Shaping a minibinder against a bacterial reverse transcriptase

The surface that the binder covers on this Enterobacteriaceae reverse transcriptase is largely helical. Arginines and lysines surround a patch of aromatic and aliphatic side chains, with strands and loops along one edge. The binder has 63 residues, forms three helices and is rich in acidic side chains. All structures and outcomes described here are computed predictions, not measurements.

Target sequence, which may be a single domain of the enzyme: MDTFKRRNVATSFSFLGYDFKVRTLKNFKGELYRKCMPGASNAAMCKITETIKKWRIHRSTAESLLDFARRYNAIVRGWIEYYGKFWSRNFSYRLWSAMQSRLLKWMQSKYRLSNRKAQRKLALVRKQYPKLFAHWYLLRASNE

Starting binder: MYTEEELRAAFSAFLDSDFEDDDEADALIDNFDAAIDAFLDAMEDDEEQFELFAKVTKEYWFA

Backbone model:
Amino acid sequence: MDTFKRRNVATSFSFLGYDFKVRTLKNFKGELYRKCMPGASNAAMCKITETIKKWRIHRSTAESLLDFARRYNAIVRGWIEYYGKFWSRNFSYRLWSAMQSRLLKWMQSKYRLSNRKAQRKLALVRKQYPKLFAHWYLLRASNE
Amino acid sequence: MYTEEELRAAFSAFLDSDFEDDDEADALIDNFDAAIDAFLDAMEDDEEQFELFAKVTKEYWFA
């Protein structure tokens, strides 16, 4: 019995009462509309997230972490510099989450690791090479 | 309003999720992105909820 490792075959999941449709809302007439925060910074955050999604980092198992850093750091650093005066703390967590979730799933796929082992491996790489990725400056561990 | 346990369970559910192929991974990651966006949008002005989210996020990613 595989009680310590579960296959999750769902292409969706609930997170805090939200499902995969949470970013698209319909009025009572069935018309679609997107709930977005007003202003350029919200639109910019949506565009950044969609851009990162198109990189498909988690699928690129032939590449190394250094390859990703070389390819994407300049772009990520540019976003951080350009949006700095419009920056909210939510921006830091959204950018961090988008990058780290993909690196985590990439690590799991490339090295066939459990969730916790992949997390520990990434954490060790960050500790050894803290400047490897531009987004790693956005959040610090509690003991830092 | 979410408790610390609910936030931990949500992060664990994503990180414990498995996938067989790239399409499943895409769906899991896309759903996680949407959930984080929705949470942060909904709790934008809720300092207590944000601090709890930040605590759980750091504990989970930096363990």

In the starting model, D23, D26, D30, D33 and D37 of the binder's second helix form salt bridges with basic target residues. The third helix lays aromatic side chains against target Y93 and W96, while the first reaches target F15, L16, L104 and K105. Each trial makes one or more replacements in the reference, meaning the best design so far, and is compared with it.

Trial 1. I36Y, in the second helix, ranks far worse than the starting design. The isoleucine rests against target F15, and with tyrosine in its place the binder cannot be positioned reliably. A longer, hydroxyl-bearing ring probably fits poorly in a space that accommodates a compact hydrocarbon branch.

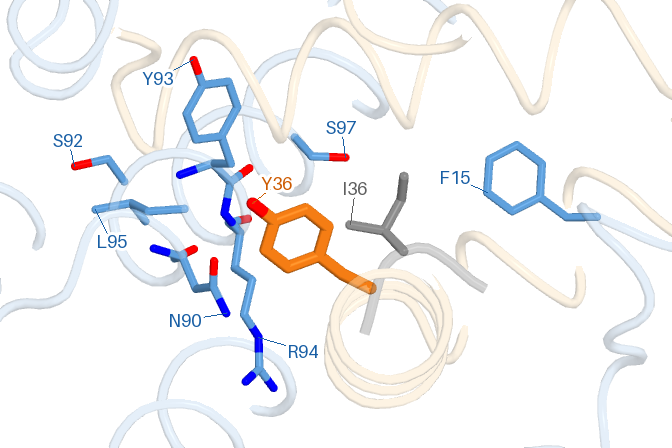
I36Y is overlaid on the reference pose near target F15, Y93, R94 and S97, with the old side chain gray, the new one orange and target residues blue. In every panel, a dashed line is a polar contact in that particular model; some don't hold up in repeat predictions, and the text doesn't count them.

Trial 2. Together, D16F, D23W and Y60E rank far worse. In the reference, binder D16 grazes target N115, D23 forms a salt bridge with target R59, and the backbone of Y60 hydrogen-bonds to target Q119. The variant has no dependable pose. Tryptophan cannot supply the charge that pairs with R59, which is a plausible cost, but none of the replacements is tested separately.

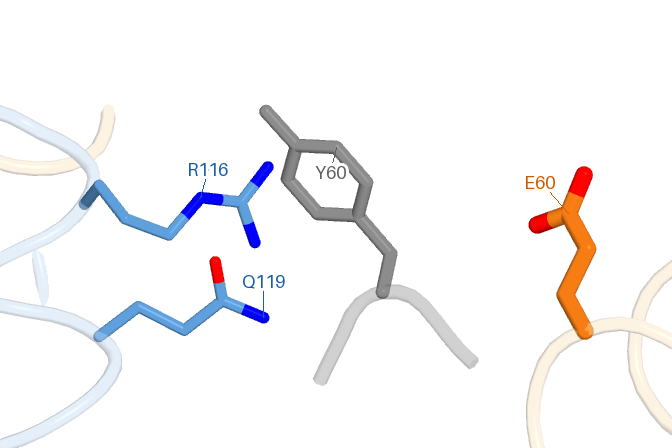
Y60E is overlaid on the reference pose beside target R116 and Q119.

Trial 3. A variant carrying F14E, F50K and A63E also ranks far worse. Binder position 14 keeps its backbone hydrogen bond to target K105 but loses its packing against target F13, S101 and K105. Binder F50 lies against target R89 and Y93, whereas lysine finds no lasting partner, perhaps because the arginine repels it. Position 63 loses a marginal contact with target Q119. The binder also shifts, giving up first-helix contacts with target F15 and L16. The share of each replacement is unresolved.

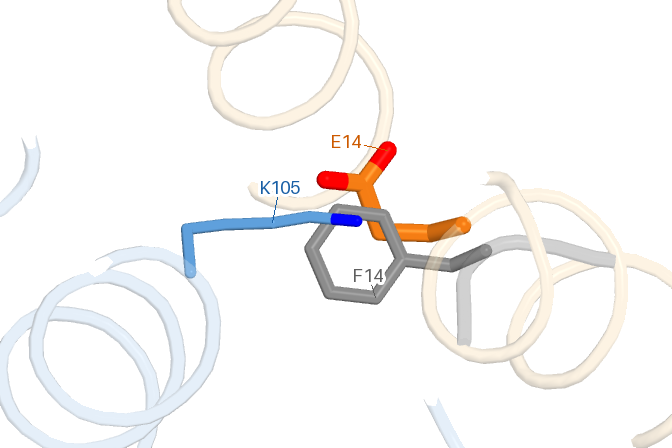
F14E is shown near target K105, with the old binder overlaid on the new pose.

Trial 4. With D18Y, in the loop after the first helix, the design ranks far worse. The aspartate only brushes target R6 and R7, yet its replacement leaves the binder's placement uncertain. Such light contacts do not explain so large an effect. Aspartate may help shape the loop, or its charge may attract the basic surface from a distance.

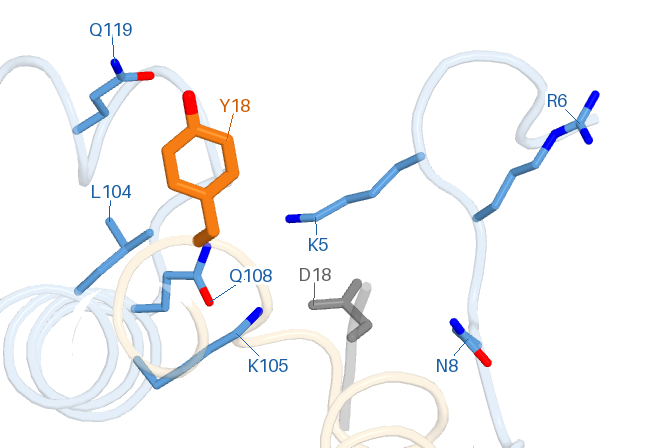
D18Y is overlaid on the reference pose near target K5, R6, K105 and Q108.

Trial 5. A38E, in the second helix, ranks better and is carried forward. The alanine touches target Y18, while the glutamate has no persistent partner. The binder moves, so that its I36 meets target S97 and its L40 meets target Y93, while its L7, A35 and I36 lose contacts with target F15 or L16. The gain may come from this reseating or from extra negative charge near a basic target.

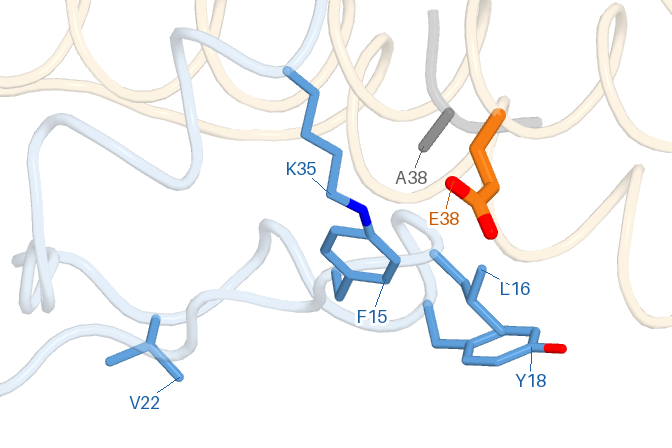
A38E is shown with target F15, L16, Y18, V22 and K35.

Trial 6. Y2R, near the binder's amino terminus, ranks better, giving a reference with both Y2R and A38E. By now the tyrosine only skims target Y18, and the arginine makes no sustained contact. The pose shifts again. Binder E44 gains a salt bridge with target K21, and the backbones of binder L15 and M43 hydrogen-bond to target Q119 and R89, respectively. Backbone bonds from binder D16 and Y60 are lost. The benefit appears to be indirect.

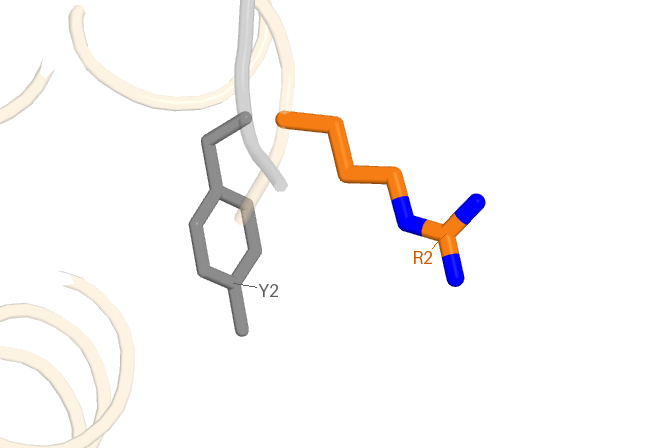
Y2R is shown with the old binder overlaid on the new pose and no target residue near enough to draw.

Trial 7. The third-helix replacement K58R leaves the ranking about the same, so lysine stays. The lysine makes glancing contact with target Y93 and R140, whereas arginine leans on target L139 and hydrogen-bonds to the backbone of R140. A new hydrogen bond can bring little net gain when it merely replaces one with water, as may happen here.

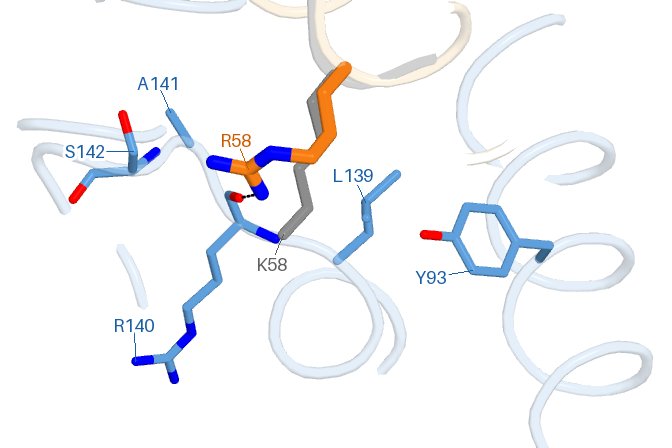
K58R is shown beside target Y93, L139, R140 and A141.

Trial 8. Combining D16Y, I29E and W61Y makes the design rank far worse. Each new side chain nevertheless finds partners: Y16 lies against target N115, E29 forms a salt bridge with target R102, and Y61 hydrogen-bonds to target S97. However, position 29 loses its packing against target H58 and K105, and binder D18 loses its hydrogen bonds to target Q108 and N115. Placing a carboxylate where isoleucine was packed may cost more in lost hydration than the salt bridge repays, although the other replacements could also be responsible.

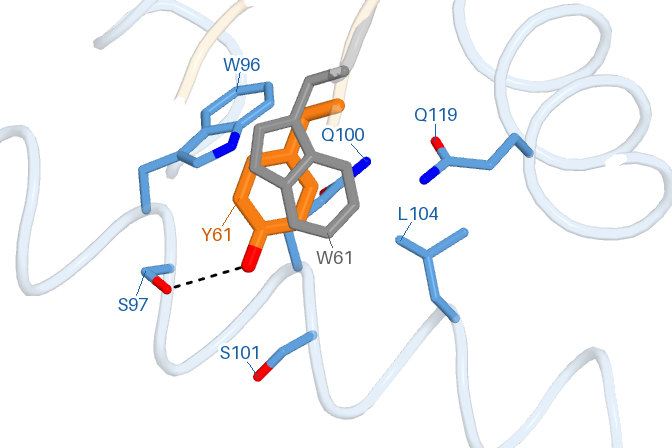
W61Y is shown among target W96, S97, Q100, S101 and L104.

Trial 9. D18H, D33Y and D45L, made together, rank far worse. In the reference, binder D18 hydrogen-bonds to target Q108 and the backbone of N115, D33 pairs with target R102, and D45 sits at the fringe of the target's strands. No reliable pose emerges for the variant. Removing these acids probably erodes both specific pairing and overall charge complementarity.

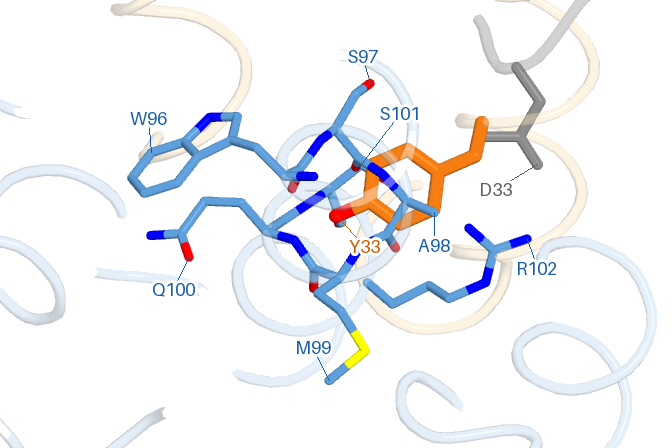
D33Y is overlaid on the reference pose near target S97, A98, S101 and R102.

Trial 10. The set D18K, F32Y and E51K ranks far worse as well, and is dropped. Binder D18 again has hydrogen bonds at stake, F32 lightly touches target S97 and S101, and E51 forms a salt bridge with target K26. The variant cannot be placed with confidence. Turning acids into lysines opposite a basic surface is a likely cause.

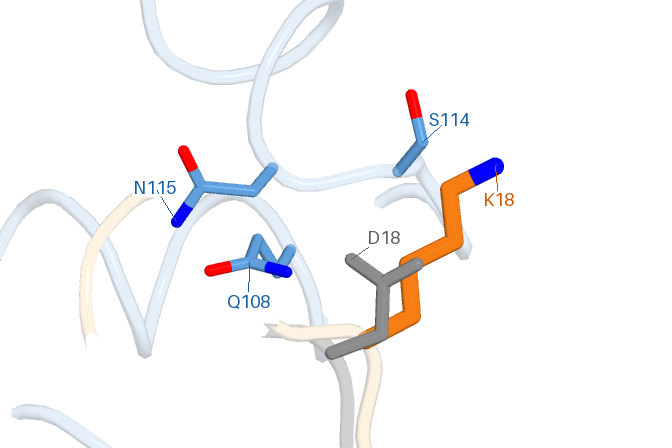
D18K is overlaid on the reference pose beside target Q108, S114 and N115.

Trial 11. F32Y alone ranks about level with the reference and is not retained. The tyrosine settles against target S101, which the phenylalanine only grazes. Since the added hydroxyl is tolerated, the loss in trial 10 points toward one or both charge reversals.

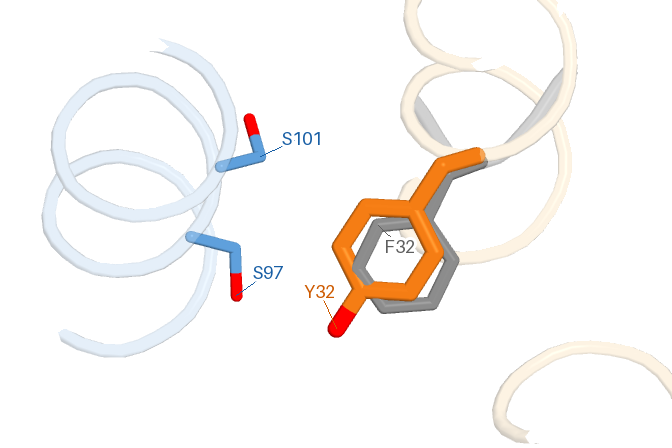
F32Y is shown next to target S97 and S101.

Trial 12. D41N, late in the second helix, makes no appreciable difference to the ranking, and the reference stands. Both side chains make only faint contact with target N42 and R94, although binder M43 loses its backbone bond to target R89. This acid, which forms no salt bridge, appears dispensable.

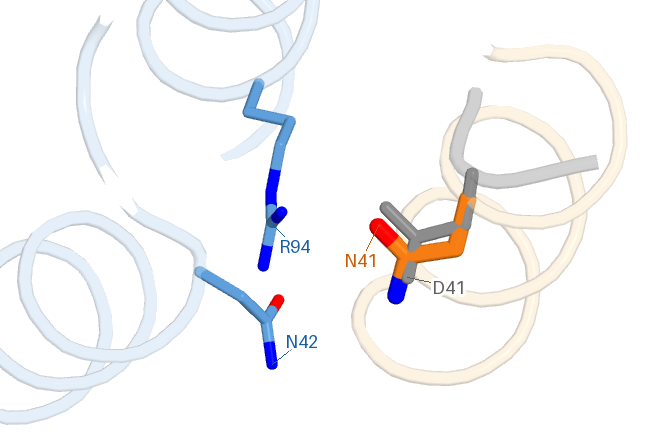
D41N is shown near target N42 and R94.

Trial 13. With I29L the design ranks about the same, and the reference is unchanged. Leucine preserves the packing against target H58, R102 and K105 and also reaches target S101, as binder F32 now does. Arginine and lysine have hydrocarbon stems beneath their charged tips, which may explain why either nonpolar isomer suits this basic site.

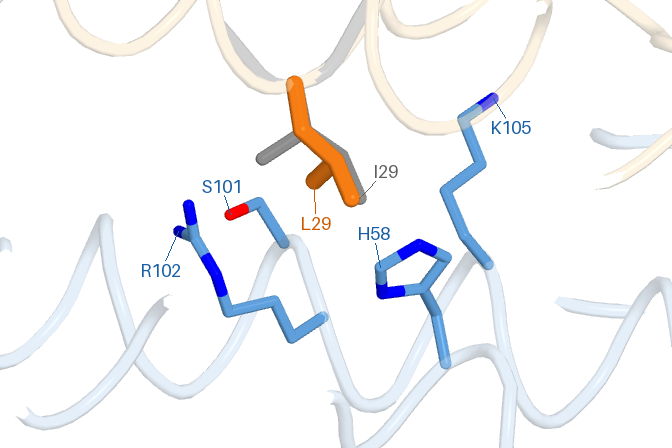
I29L is shown among target H58, S101, R102 and K105.

Trial 14. F14S, in the first helix, ranks roughly even with the reference and is not adopted. The phenylalanine lies against target S101 and K105, while serine scarcely reaches K105. Neighbours may compensate: binder L15 gains packing against S101 and a backbone bond to K105, though it loses its bond to target Q119, and binder F32 meets target S97. Loss of this ring is therefore a doubtful explanation for trial 3, although that trial used an earlier reference.

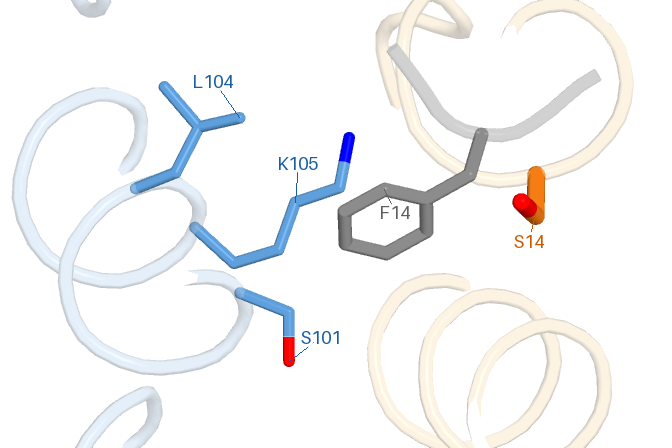
F14S is shown beside target S101, L104 and K105.

Trial 15. L15F, I29L and F39I together rank better, and all enter the reference. Binder L15 engages target N115 and Q119 through its backbone, whereas phenylalanine keeps the bond to N115 and packs against target L104, N115 and Q119. Binder L29 behaves as in trial 13, and position 39 has no lasting target contact before or after. Elsewhere, binder E47 gains a salt bridge with target K26, while binder S17 and D18 lose hydrogen bonds. Because I29L alone is neutral, the broader side chain at 15 is a plausible contributor, but its effect is not isolated.

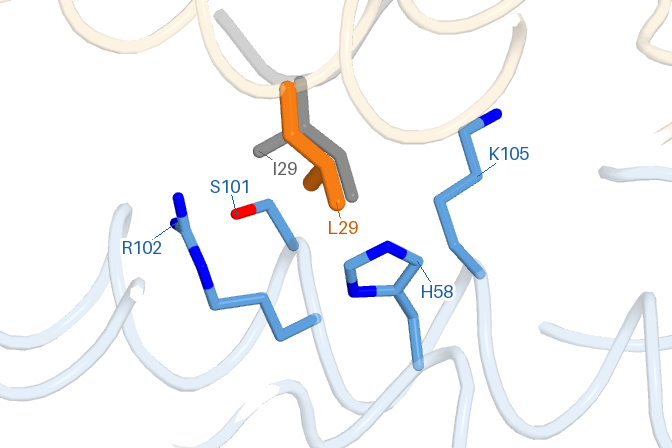
I29L is shown with target H58, S101, R102 and K105 around it.

Trial 16. The ranking holds about steady with T57W, in the third helix, so threonine remains. Threonine touches target Y93, and tryptophan extends that contact to target W96, S97 and L139. Losses elsewhere may offset the added surface: binder A54 leaves target Y93, binder F15 loses its backbone bond to target N115, and binder E47 parts from target K26.

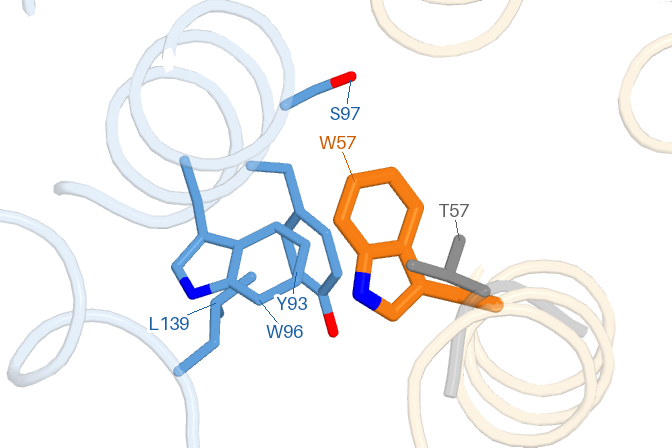
T57W is shown among target Y93, W96, S97 and L139.

Trial 17. D45S, in the loop before the third helix, ranks on a par with the reference and is not kept. The aspartate now forms a salt bridge with target R34, while serine has no stable partner. Binder E47 also loses its bridge to target K26, and binder L40 gains contact with target Y93. These ion pairs seem to contribute little, or else the new packing makes up for them.

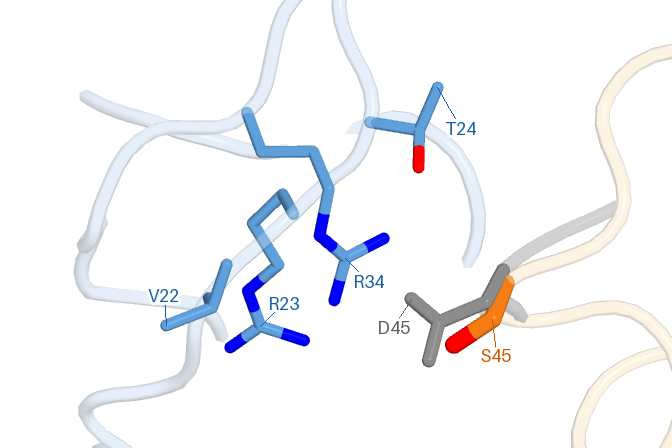
D45S is shown near target V22, R23, T24 and R34.

The best design overall comes from trial 15 and carries Y2R, L15F, I29L, A38E and F39I. It ranks far better than the starting design, and its interface is predicted with confidence.

Final binder: MRTEEELRAAFSAFFDSDFEDDDEADALLDNFDAAIDEILDAMEDDEEQFELFAKVTKEYWFA

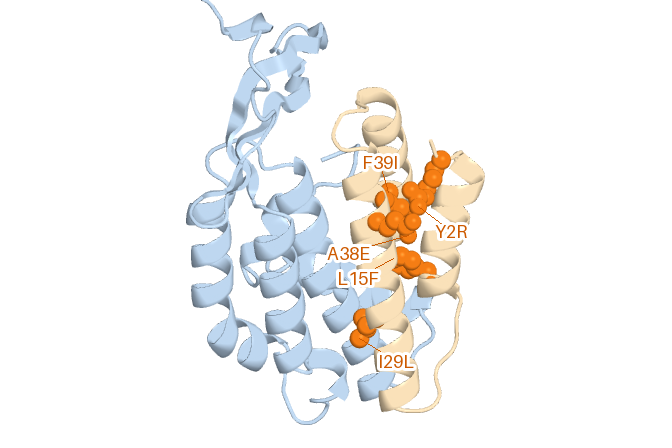
The whole final complex is shown with the target pale blue, the binder pale orange and side chains that differ from the start as orange spheres.

Against this target, the predictions favor a nonpolar centre bordered by acids. Binder F50, F53, W61 and F62 cover the region around target Y93 and W96, and binder F15 lies against target L104. Position 29 suits isoleucine or leucine. Binder D23 and D26 pair with target R59, D30 with target K53, D33 with target R102, D37 with target R94, and E47 and E51 with target K26. Most of these assignments rest on modelled contacts or combined replacements. Binder R2 and E38 each improve the ranking as single replacements, apparently without holding the target directly.

The predictions disfavor tyrosine at binder position 36 of the starting design, and every variant that replaces D18. They also disfavor combinations that remove or reverse engaged acids, or that put a charge at packing positions 29 or 50. Binder positions 14, 32, 41, 45, 57 and 58 each tolerate at least one alternative, but extra contact at 32, 57 or 58 brings no clear gain in predicted binding.